The target was a CMP/dCMP-type deaminase domain-containing protein from Silvanigrellales.

Its sequence was: MIERPPWDKYFIGIAEAVAKRSHDGETQVGVVIIDENKRILATGYNGFPPGCDDTTLPNLRPDKYPFMVHAEINAIAASRQDLRNSALYCTYSPCRDCAKAIITAGVKKVVFKTAYKNEDYEFVINFMRSCGIDVHQSS

The starting minibinder was: GLGVDVDRISPDELRRLFADIGLGGYLYKHEAEEAMRLMQRYFRAEDPAEKRRLARRIVEILERAEAR

Here is the predicted structure of the unmutated complex.
């Protein structure tokens, strides 16, 4: 059977593929950001920044993974284009710091696959929605 | 204060200010809930005068929290 997946499932599928490059031993997170025309603006996965594969610097001054960067942040930082009115697809729901970056960048839609239900989960989702962002979990 | 011209604040500027203060951990729970309700009303409102009144109330909450 050859049926095209709905757009949200399609881009979540791409975010899942991106997550497979993550070196995090516990949680692999992938992100895709698209424009209004469904073109990919950026991708990102959680991991060390470029050039930090050298273990001497991060391991000499660790404050519990000081250089591990969230997938959302890596994707936003990698974008060479204006992210206003973009849609962000993530394998996990955003944390507090990532939500701040998402709001500040002008992202208007967030879709996530898995709810990461820590103590901040409900607050962060509701906060983004109060800013006019369309936030929902992919089925 | 926050050095904000509340009468001329853009929707994007208000979002950034709200995210900076509100996700920075300085709002009590009831303040955050009130500010979020006002933000929702702000984005739904079509009347510019109503938007300005809502923005003033939001900024007042944020300024009190930041000043603490």

Every structure and outcome described here came from a model's prediction, and none from an experiment.

The first design put glutamine in place of both Ala19 and Leu23 in the binder's first helix. Changed this way, the binder was predicted to bind far less strongly. Ala19 had rested against target Ile103, and Leu23 had nestled among target Arg96, Ala99, Lys100, Phe123 and Phe127. Now no reliable binding mode emerged. Burying polar amides on this greasy surface was probably costly, though neither change was tested alone.

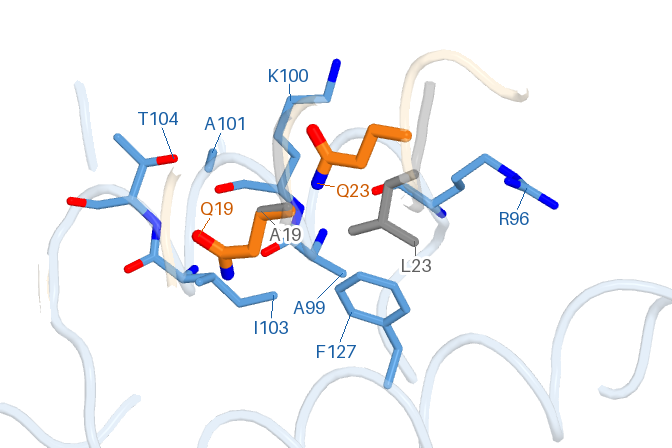
Glutamine in place of Ala19 and Leu23, overlaid on the parent's pose, with old side chains gray, new ones orange, and target residues including Lys100, Ile103 and Phe127 blue. Dashes in these pictures mark polar contacts in a single prediction; the text follows the consensus of the predictions, so the two can differ.

Next came isoleucine in place of Leu23, with asparagine in place of Phe43 in the second helix. Versus the parent sequence, this was probably much the weaker binder. Leu23 had filled its pocket and Phe43 had touched target Cys131, but the variant could not be placed with confidence. Isoleucine's different branching, asparagine's polarity or both may have been responsible.

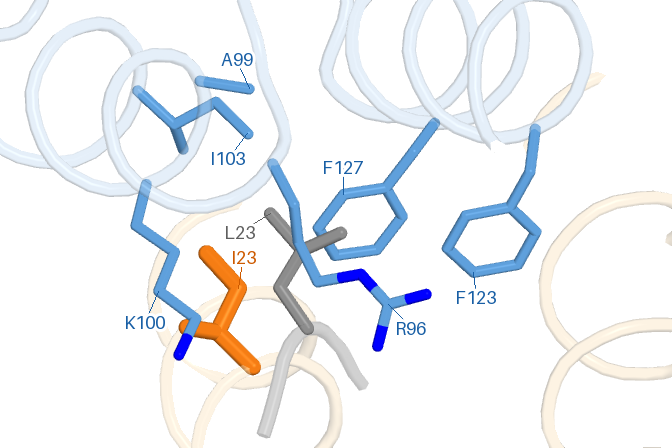
Isoleucine in place of Leu23, near target Ala99, Lys100, Phe123 and Phe127.

For serine in place of Asp12, in the first helix, the predicted outcome was a loss of affinity. Aspartate had grazed target Arg84, whereas serine made no lasting contact, and binder Met39 also slipped off target Cys131. A negative charge near that arginine may have helped even without close contact.

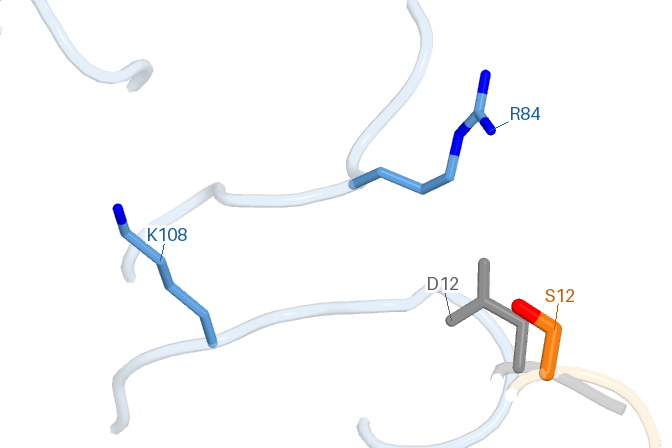
Serine in place of Asp12, with target Arg84 and Lys108.

Given arginine in place of Gln40, in the second helix, the binder was expected to bind more strongly. Both side chains lay against target Ser130, so the contacts did not explain the gain. This design became the parent sequence.

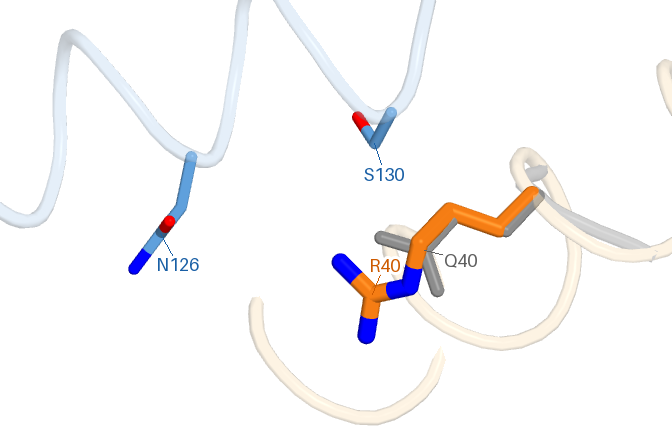
Arginine in place of Gln40, with target Asn126 and Ser130.

Against that new parent, a design with asparagine in place of Asp20 was predicted to be about an equally good binder. Either residue only brushed target Lys100 from the first helix, suggesting that the charge mattered little in this setting. Asp20 stayed.

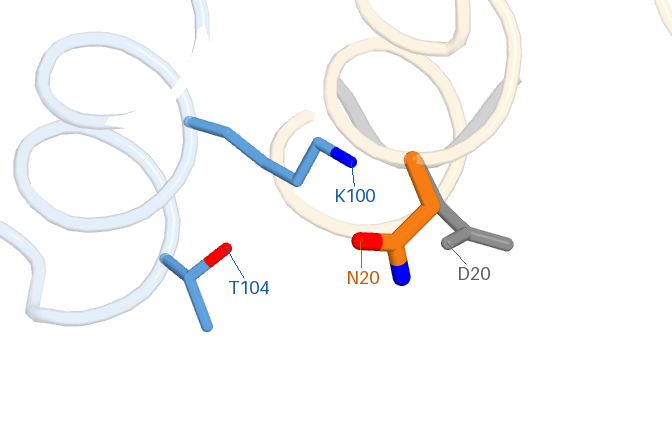
Asparagine in place of Asp20, with target Lys100 and Thr104.

With glutamine in place of Arg16, also in the first helix, the prediction was lower affinity. Arginine had leaned on target Thr104, and glutamine kept that contact while adding a hydrogen bond to it. The contacts thus left the loss unexplained, although giving up the positive charge may have mattered.

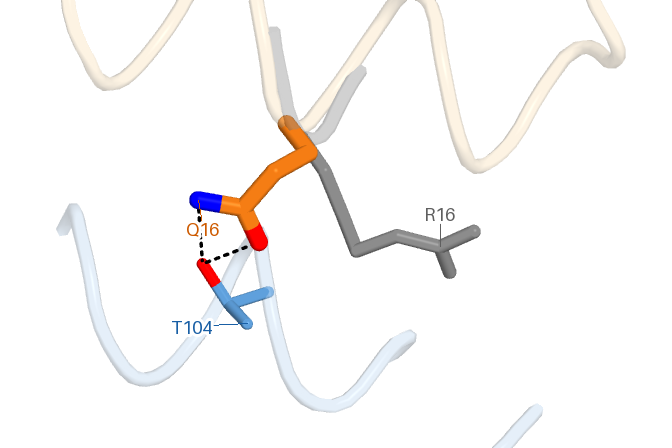
Glutamine in place of Arg16, beside target Thr104.

When the binder carried tyrosine in place of Phe43, it was predicted to bind less strongly. The ring still met target Cys131, now also hydrogen-bonding to its backbone and reaching Gly132. Binder Arg15 gained a hydrogen bond to the backbone of target Ile103 as well. Perhaps the added bonds did not repay the cost of pulling a hydroxyl out of water.

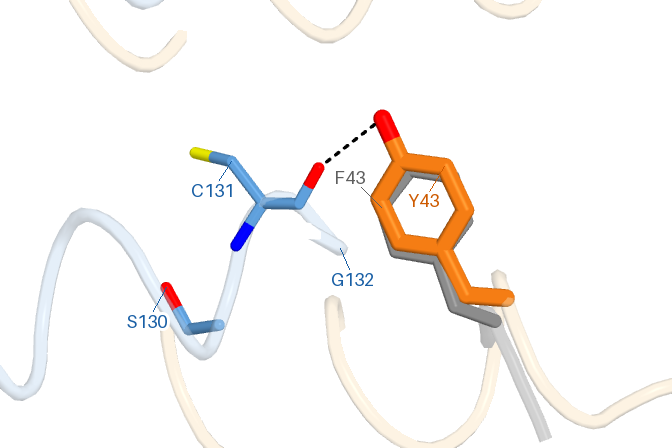
Tyrosine in place of Phe43, with target Ser130, Cys131 and Gly132.

Compared with the parent sequence, the design with glycine in place of Ala32 was modelled as the weaker binder. Alanine's methyl group had reached from the second helix to target Phe123, and glycine kept no steady hold there. The change likely cost both a small hydrophobic contact and some helix stability.

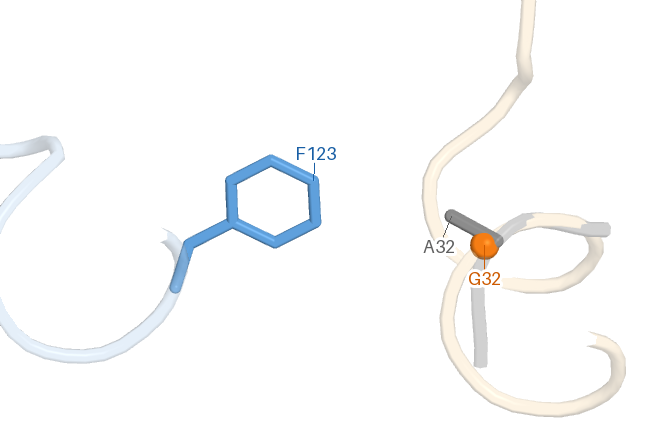
Glycine in place of Ala32, beside target Phe123.

For glutamate in place of Leu23, the computed outcome was a large loss of affinity. Leucine had sat in the pocket lined by target Ala99, Phe123 and Phe127, and glutamate gave no convincing complex. Target Arg96 and Lys100 offered positive charges nearby, but apparently these could not compensate for burying a carboxylate.

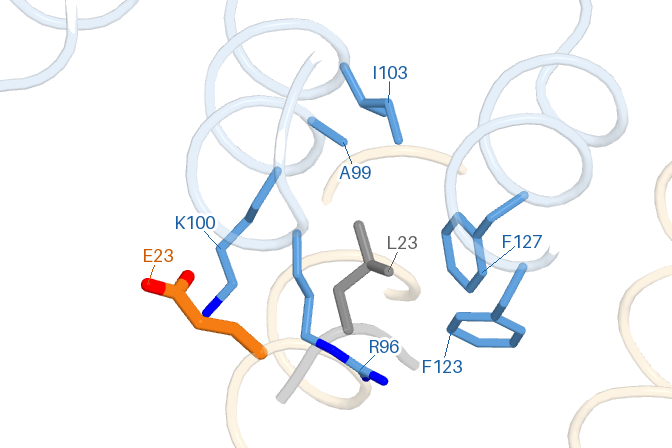
Glutamate in place of Leu23, overlaid on the parent's pose, with target Arg96, Lys100, Phe123 and Phe127.

With isoleucine in place of Arg15, in the first helix, the binder was expected to hold less strongly. Arginine had touched target Ile103 and Cys131 and hydrogen-bonded to the latter's backbone. Isoleucine kept only the packing against Cys131, so the position seemed to benefit from a long side chain able to donate a hydrogen bond.

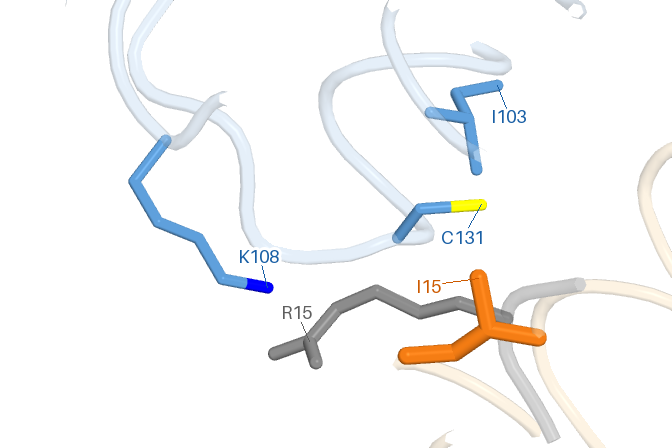
Isoleucine in place of Arg15, with target Ile103, Lys108 and Cys131.

Versus the parent sequence, phenylalanine in place of Met39 made a far weaker predicted binder. Methionine had stretched from the second helix across target Ser130 and Cys131, and with the ring there the binder's position became uncertain. A rigid aromatic group probably could not fit where a flexible chain had.

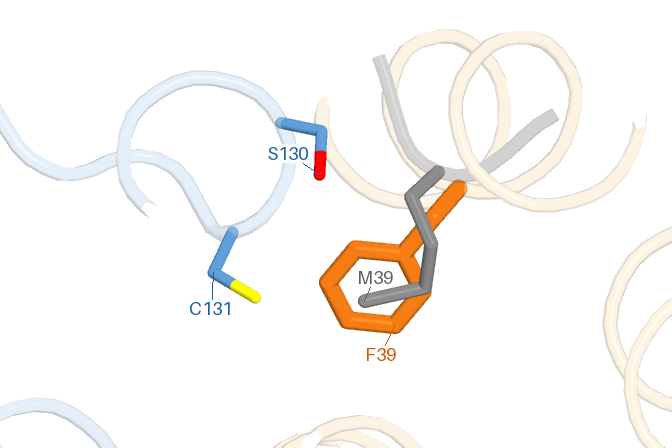
Phenylalanine in place of Met39, with target Ser130 and Cys131.

Another design combined lysine in place of Gly22 with valine in place of Leu23. The predicted outcome was a steep fall in affinity. Gly22 had skimmed target Arg96, Phe123 and Phe127, right beside the leucine's pocket, and no dependable arrangement remained. Lysine may have crowded the surface or repelled Arg96, and valine may have underfilled the pocket, but their effects could not be separated.

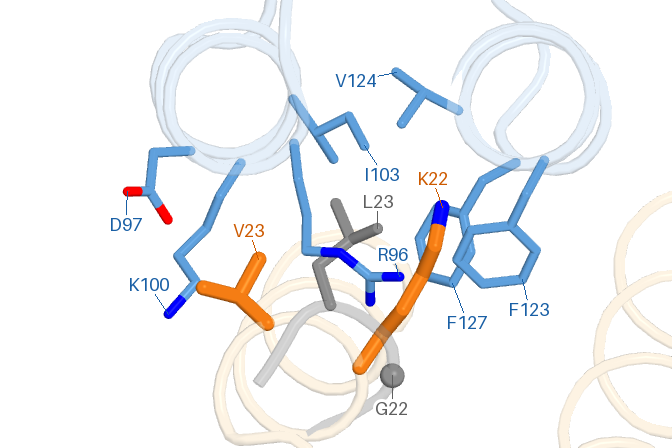
Lysine in place of Gly22 and valine in place of Leu23, overlaid on the parent's pose, with target Arg96, Lys100, Phe123 and Phe127.

Once the binder had valine in place of Phe43, it was predicted to bind more strongly. Valine touched target Cys131 just as phenylalanine had, so the contacts offered no clear reason. Taken with the tyrosine result, this suggested that a compact nonpolar group suited the spot better than a ring. Val43 joined Arg40 in the parent sequence.

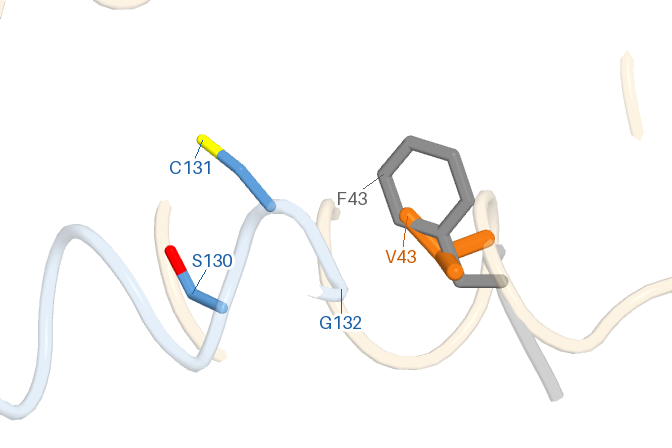
Valine in place of Phe43, with target Ser130, Cys131 and Gly132.

Beside this updated parent, the design with tryptophan in place of Met36 was computed to be much the weaker binder. From the second helix, methionine had fitted among target Phe123, Asn126, Phe127 and Ser130. Tryptophan yielded no trustworthy bound structure, presumably because its double ring was too bulky for that space.

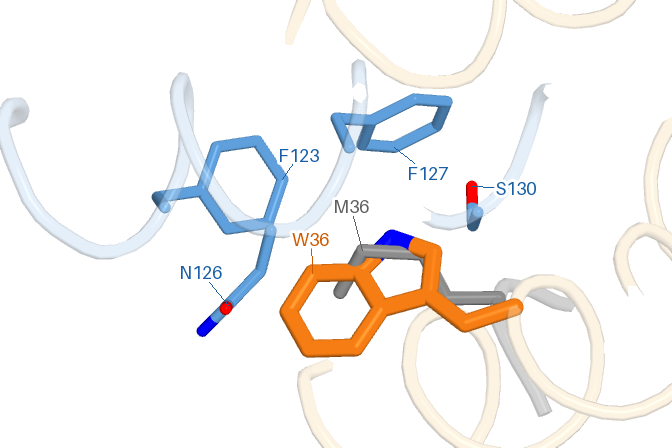
Tryptophan in place of Met36, with target Phe123, Asn126, Phe127 and Ser130.

For lysine in place of Arg16 together with tyrosine in place of Phe18, both in the first helix, the predicted outcome was a gain of affinity. Lysine preserved the positive charge and the contact with target Thr104. Tyrosine kept the ring against target Phe127 and Cys131 and added a hydrogen bond to Ser130. That bond may have helped, but neither change could be credited alone. Both were carried forward.

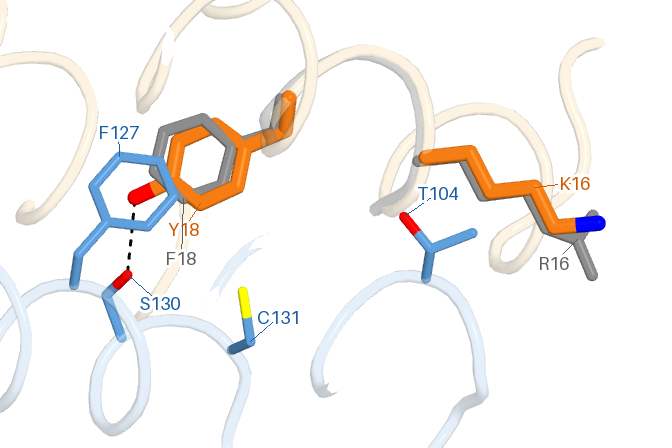
Lysine in place of Arg16 and tyrosine in place of Phe18, with target Thr104, Phe127, Ser130 and Cys131.

With proline in place of Tyr18, the binder was expected to bind far less strongly. The ring that had met target Phe127 and Cys131 was gone, as was the hydroxyl bonded to Ser130, and no clear binding mode survived. Proline, lacking a backbone amide hydrogen, probably disrupted the helix too.

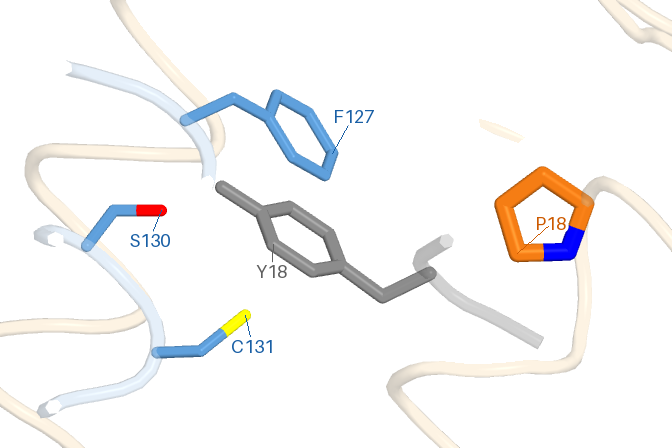
Proline in place of Tyr18, overlaid on the parent's pose, with target Phe127, Ser130 and Cys131.

The best design overall therefore carried Lys16, Tyr18, Arg40 and Val43. It was predicted to bind far better than the starting sequence, and its interface was modelled with confidence.

Its sequence was: GLGVDVDRISPDELRKLYADIGLGGYLYKHEAEEAMRLMRRYVRAEDPAEKRRLARRIVEILERAEAR

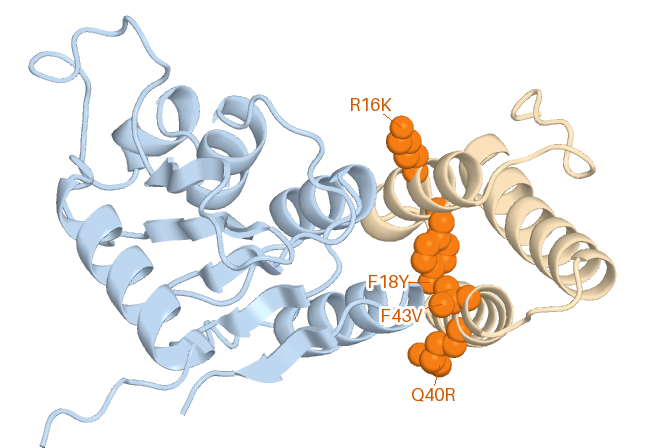
The whole final complex, with the target pale blue, the binder pale orange, and side chains that differ from the start as orange spheres.

So what did this target want from a binder? The predictions favored a closely fitted nonpolar core, presented by two helices to target Ile103, Phe123, Phe127 and Cys131. On the binder, that meant leucine at 23, flexible methionines at 36 and 39, alanines at 19 and 32, compact valine at 43, and an aromatic ring at 18, where tyrosine could also bond to target Ser130.

Around that core, they favored long, positively charged side chains at binder positions 15, 16 and 40, and aspartate at 12. In the final model, binder Arg15 hydrogen-bonded to the backbone of target Ile103, and binder Asp12 formed a salt bridge with target Arg84. Binder Asp20 paired with target Lys100, although asparagine had earlier served about as well.

The predictions argued against a buried charge at 23, bulky rings at 36 or 39, proline at 18 and glycine at 32. Every design that replaced Leu23 fared far worse, though most carried a second change. Nor was an extra hydrogen bond enough by itself: glutamine at 16 and tyrosine at 43 each made one, and each lowered the predicted affinity.